# Substitutions in a nanobody directed at Altered inheritance of mitochondria protein 24

The target is Altered inheritance of mitochondria protein 24, mitochondrial, from Dinophyceae.

Target sequence: MPFVGLYVKAELENVAKIEFAETTDWTLDVQQSSSDEIRERITINGQEEFEVPNSKGTANFIVKFEGAKAFSTMNMVVAGRKELKDMKTLKGVTLGVYPESAEGKMSLVAIFDCRGAEPCKWYPVGPFTVTSKGGKVFQDVDLSDEDGWCEYDEGSEMSVMISGVGFEFKVVK

Starting nanobody, numbered sequentially rather than by an antibody scheme: QVQLVESGGGLVQAGGSLRLSCAASGSISSFFQMGWYRQAPGKQRELVAAIFRSGSTDYADSVKGRFTLSRDNAKNTVYLQMNSLKPEDTAVYYCNVQDYLQYWGQGTQVTVSS

Predicted starting complex, target first:
Amino acid sequence: MPFVGLYVKAELENVAKIEFAETTDWTLDVQQSSSDEIRERITINGQEEFEVPNSKGTANFIVKFEGAKAFSTMNMVVAGRKELKDMKTLKGVTLGVYPESAEGKMSLVAIFDCRGAEPCKWYPVGPFTVTSKGGKVFQDVDLSDEDGWCEYDEGSEMSVMISGVGFEFKVVK
Amino acid sequence: QVQLVESGGGLVQAGGSLRLSCAASGSISSFFQMGWYRQAPGKQRELVAAIFRSGSTDYADSVKGRFTLSRDNAKNTVYLQMNSLKPEDTAVYYCNVQDYLQYWGQGTQVTVSS
Repeated sequence: MPFVGLYVKAELENVAKIEFAETTDWTLDVQQSSSDEIRERITINGQEEFEVPNSKGTANFIVKFEGAKAFSTMNMVVAGRKELKDMKTLKGVTLGVYPESAEGKMSLVAIFDCRGAEPCKWYPVGPFTVTSKGGKVFQDVDLSDEDGWCEYDEGSEMSVMISGVGFEFKVVK
Repeated sequence: QVQLVESGGGLVQAGGSLRLSCAASGSISSFFQMGWYRQAPGKQRELVAAIFRSGSTDYADSVKGRFTLSRDNAKNTVYLQMNSLKPEDTAVYYCNVQDYLQYWGQGTQVTVSS
């Protein structure tokens, strides 16, 4: 029922943006809405759709928690959905992007439509895309190292760094 | 429906090695995790090692440095290389795989003699 937003925070040096493509594997822990049961490090990808057993619907992620009679589902919410147009939290936000202007602050990057399961942890294992202030594009970036991510933009002669990656899940309205 | 085929258990002397394998079959195209649990007599089942779709791994502290988990994604098979085995590693080892359901193997006995 609720839309749950993933907010990301990062410290950036010489980074113009971090991009979370529509092909992103979102590695999460998800919790059953009605219990303490957790499925750890599941994967949700908005390009993958599965038929929900005994239903006409599809979902990007389905799970049956122990003892549950029904399947729980999650779907990525795409930009431009009608349900999003009046949400205050989306003003000034581009889904799938953490921009330089948000550096050091929580910024909304993804939304999940949750039915019976809710995300509670994010593992930023990538692959993500990072663009330096010099315009160099780094593919296949993994941001899970606690010591941060660092590369060199030879064309602009600058170090490019991302550190202090954090997250928060919040219902969006 | 997923079927699990386990192999590689047995009796080994302390300090020895074994390699367990677990092949998942059926209509499943990928899992978000595969791994091994173990249960010794009178104890609770515990995680030994898991590998996730991302390639990251999780090991119980008691086996770190001695056990290595690997995965062949093309065959949906996970391997557990167990080195420097100790009598304390004696247990039934269960293969576990997960997508939207959890699947368990029947278990394979590992016995480490002193």

Nothing here has been measured: all structures and changes in binding are computed predictions.

(1) The first mutant combines F52Q and R53S in the binder's CDR2. F52 rests against target R41, while R53 forms salt bridges with target D25 and E48 and touches T43. This mutant is predicted to bind more weakly than the incumbent, which remains the starting design. It has no reliable modelled pose. Losing either the aromatic ring or the positive charge could be responsible.

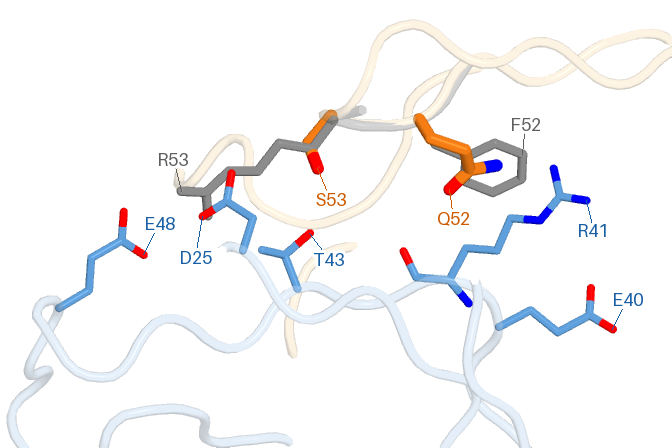
F52Q and R53S, overlaid on the earlier pose, with old side chains gray, new ones orange, and target D25, E40, R41, T43 and E48 blue. In every panel, a dashed line is a polar contact in that particular model; only those that persist from model to model count as bonds in the text.

(2) F52N replaces the same ring, and D99S removes a CDR3 carboxylate that only grazes target R39. With this pair, the binder is expected to bind much less tightly. Its placement is uncertain. A short amide may be a poor substitute for a ring lying against arginine, although D99S could also contribute.

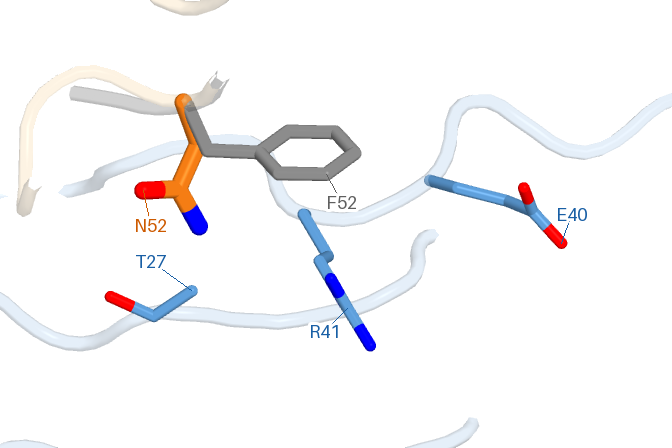
F52N, overlaid on the earlier pose, with target T27, E40 and R41.

(3) R53Y removes the charge that pairs with target D25 and E48. Alongside it, Y100I changes a CDR3 residue that lies against target I62 and F71 and shares a backbone hydrogen bond with K64. Together they are predicted to impair binding severely. No dependable pose emerges. Tyrosine cannot form the salt bridges, and β-branched isoleucine may fit the hydrophobic patch poorly.

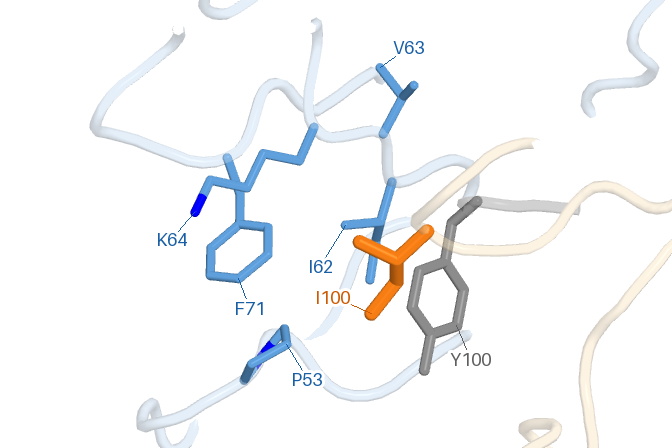
Y100I with target P53, I62, V63, K64 and F71.

(4) F52Y adds a hydroxyl to the ring beside target R41. The mutant is predicted to bind about as strongly as the incumbent and is not kept. The pose shifts, bringing Y52 against target T27 and V125. Binder F32 trades target I42 for E48 and F50, and binder Q33 gains a hydrogen bond to the target R41 backbone. CDR3 loses packing against target F71 and R39, so gains and losses may roughly cancel.

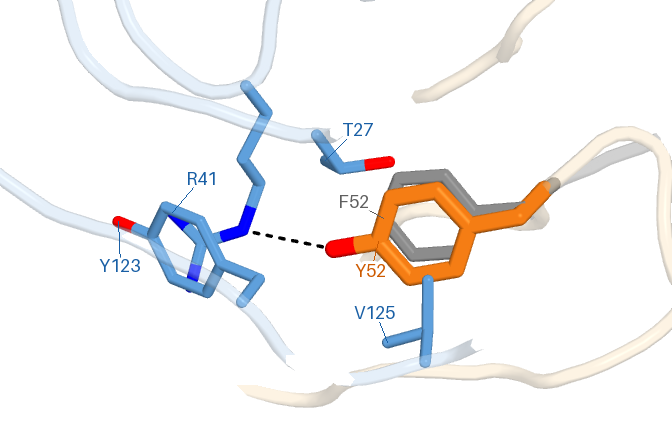
F52Y with target T27, R41, Y123 and V125, the old binder overlaid on the new pose.

(5) D58Y puts an aromatic ring in place of a CDR2 aspartate that only brushes target R41. With D58Y, the binder is expected to bind less tightly. The complex cannot be modelled with confidence, so contacts offer no explanation.

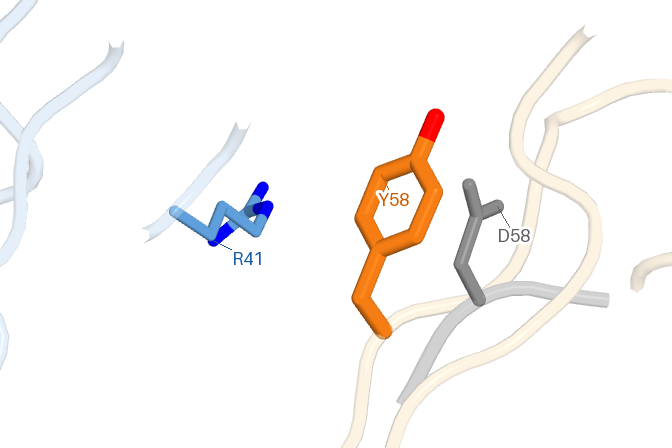
D58Y beside target R41.

(6) Q33R introduces a positive charge in CDR1, where glutamine makes slight contact with target E40. The substitution is predicted to impair binding greatly. No trustworthy pose is found. A nearby glutamate does not guarantee a useful salt bridge, and arginine may simply be too long for this space.

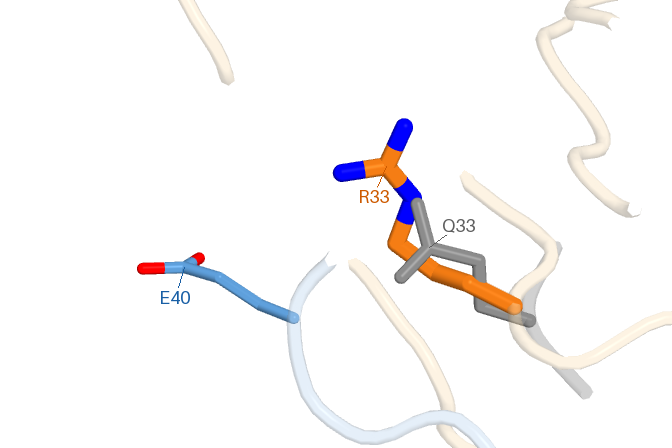
Q33R, overlaid on the earlier pose, with target E40.

(7) Q33W changes the same glutamine near target E40, while L101F enlarges a CDR3 residue that lightly touches target K64 and F71. This mutant is predicted to bind far more weakly than the incumbent. Its pose is unresolved. Crowding at binder position 33 would fit both the arginine and tryptophan results, although L101F may share the blame.

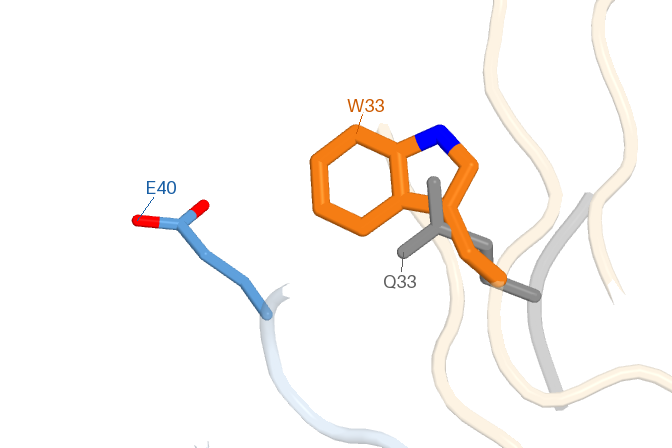
Q33W, overlaid on the earlier pose, with target E40.

(8) S56R lengthens a CDR2 residue that scarcely reaches target R41, and Y100M replaces the ring lying against target I62 and F71. With both substitutions, the binder is expected to bind more tightly, and it becomes the incumbent. R56 hydrogen-bonds to target T27. M100 keeps the old packing and the backbone bond to target K64, and also reaches target P53. Binder F52 gains contact with target T43, while binder R53 loses its salt bridge to target D25. Flexible methionine may follow the hydrophobic surface better, but this pair does not separate its contribution from that of R56.

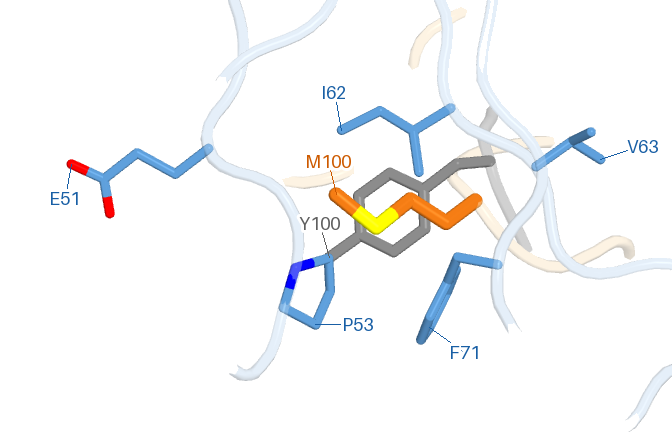
Y100M with target E51, P53, I62, V63 and F71.

(9) Q33R is now paired with M100L. Q33 skims target E40, R41 and I42, while M100 covers target P53, I62 and F71. The pair is predicted to impair binding severely. The mutant cannot be placed reliably. Because Q33R alone is very unfavorable in mutant 6, this result says little about leucine.

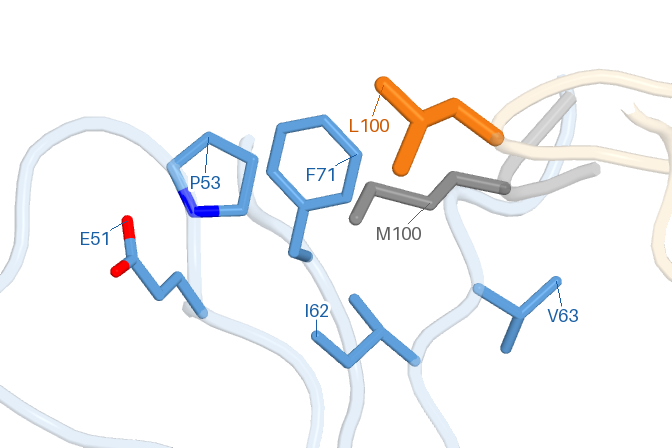
M100L, overlaid on the earlier pose, with target E51, P53, I62, V63 and F71.

(10) R56K replaces the arginine bonded to target T27, and D99K reverses a charge at the fringe of target R39. This mutant is predicted to bind much more weakly than the incumbent. Its contacts are too uncertain to describe. K99 may repel target R39, or K56 may lack the reach and hydrogen-bonding geometry of arginine.

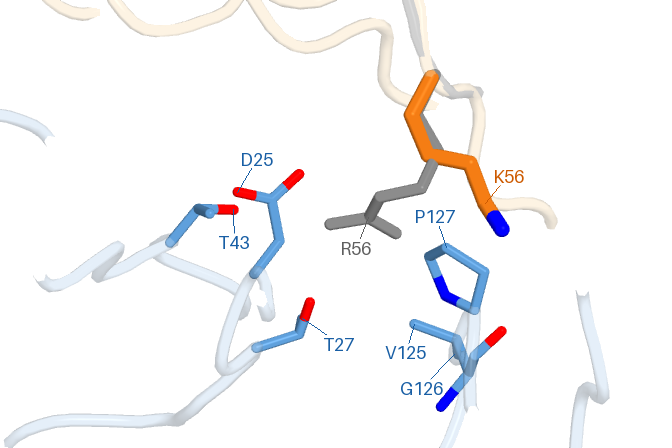
R56K, overlaid on the earlier pose, with target D25, T27, T43, V125, G126 and P127.

(11) D99T alone removes the carboxylate near target R39. With D99T, the binder is expected to bind less tightly. T99 only grazes target I62, although binder Q33 gains a hydrogen bond to the target R41 backbone and binder R56 meets target V125. These contacts do not explain the loss. Aspartate may supply longer-range attraction or help shape CDR3.

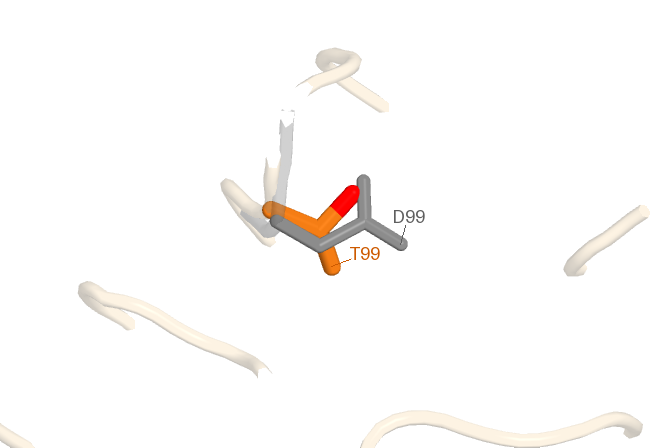
D99T, with no target residue close enough to be drawn.

(12) D58Y is introduced into the present incumbent, where D58 lies against target R41 and forms a salt bridge with it. Here the substitution is predicted to improve binding, and it is carried forward. Y58 keeps the packing without the salt bridge. Binder Q33 gains a hydrogen bond to the backbone of target E40, and binder framework residue Y37 also bonds to E40, while binder F52 loses target T43. The contrast with mutant 5 shows a dependence on background: S56R, Y100M or both may seat the binder so that a ring can lie usefully against R41.

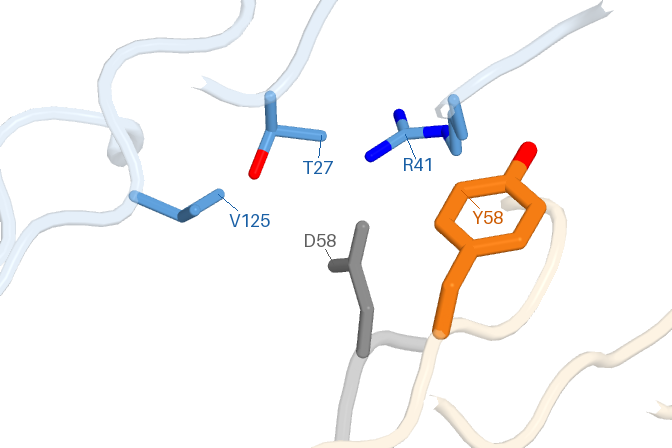
D58Y with target T27, R41 and V125.

(13) F32N places a small amide in CDR1, where the incumbent's phenylalanine rests against target F50. This mutant is predicted to bind far more strongly than the incumbent and replaces it. N32 sits against target I42 and hydrogen-bonds to the backbone of target T43. Binder Q33 adds a bond to the target R41 backbone, and binder Q98 meets target R39. The smaller polar residue probably lets CDR1 approach this strand and satisfy its exposed backbone groups.

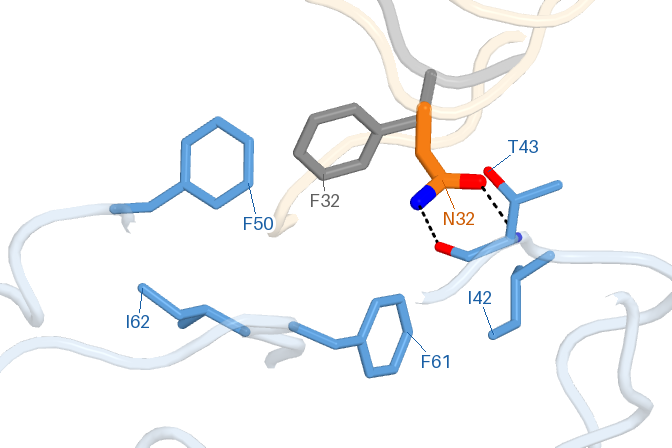
F32N with target I42, T43, F50, F61 and I62.

(14) N32L removes the amide bonded to the target T43 backbone, and D99E lengthens a side chain in slight contact with target R39 and I62. With these substitutions, the binder is expected to bind much less tightly. The pose shifts, and L32 touches target T43 without a hydrogen bond. Binder Q33 and Y37 lose their bonds to target E40, and binder R53 leaves target F50. New bonds, from binder Q33 to target T43 and from the binder L47 backbone to target E40, apparently do not compensate. The missing amide is a plausible cause, but D99E may contribute.

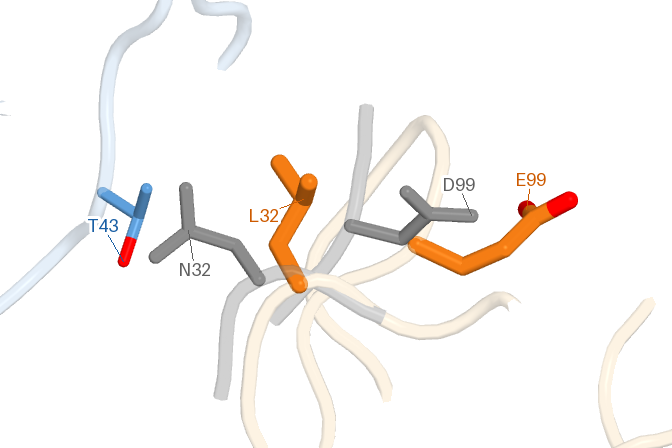
N32L and D99E with target T43, the old binder overlaid on the new pose.

(15) M100Y restores the original tyrosine where methionine covers target P53, I62 and F71 and shares a backbone hydrogen bond with K64. The reversion is predicted to impair binding greatly, so methionine stays. Y100 retains all these contacts and even adds a hydrogen bond to the target E51 backbone, so the contacts alone do not account for the result. A rigid ring may fit this surface less comfortably than a flexible thioether.

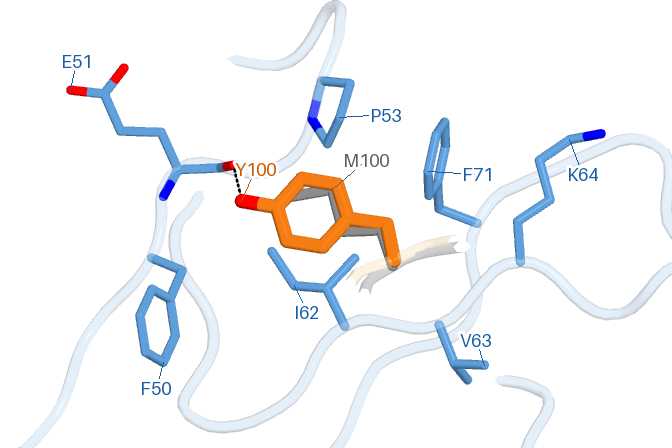
M100Y with target F50, E51, P53, I62, V63, K64 and F71.

The best design is mutant 13, which carries F32N, S56R, D58Y and Y100M. It is predicted to bind far more strongly than the starting nanobody, and its interface is modelled with confidence.

Final sequence: QVQLVESGGGLVQAGGSLRLSCAASGSISSFNQMGWYRQAPGKQRELVAAIFRSGRTYYADSVKGRFTLSRDNAKNTVYLQMNSLKPEDTAVYYCNVQDMLQYWGQGTQVTVSS

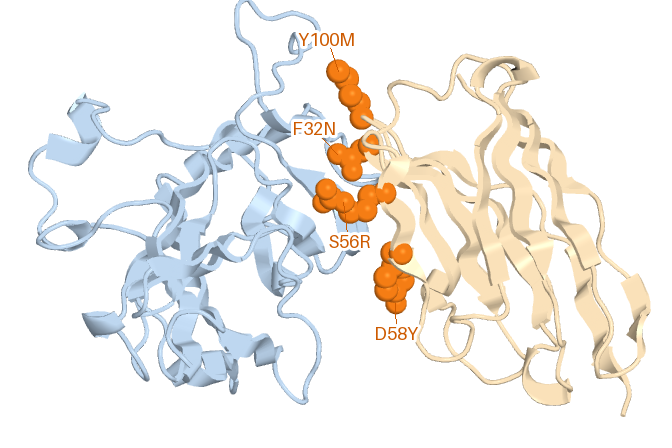
The final complex, with the target pale blue, the binder pale orange and the side chains that differ from the start as orange spheres.

The predictions favor a binder that meets the target strand from R39 to T43 with modestly sized polar side chains. Binder N32 and Q33 hydrogen-bond to its backbone, and Y37 bonds to target E40. Around them, binder L47, F52 and Y58 lie against target R41, while binder Q98 and Q102 meet target R39. In CDR2, R53 and R56 supply positive charges that pair with target E48 and D25, respectively, in the final model, although neither position is varied alone. At binder position 100, methionine is favored over tyrosine for the hydrophobic patch of target P53, I62 and F71, with its backbone bonded to target K64.

The predictions argue against large side chains at binder position 33, a return to aromatic rings at 32 or 100, and replacement of D99 despite its sparse contacts. Polar amides at 52 also look unfavorable, though they appear only in paired substitutions. Tyrosine at 58 is disfavored in the starting design but favored with R56 and M100 present, so a rejected substitution can merit another try once the interface has changed.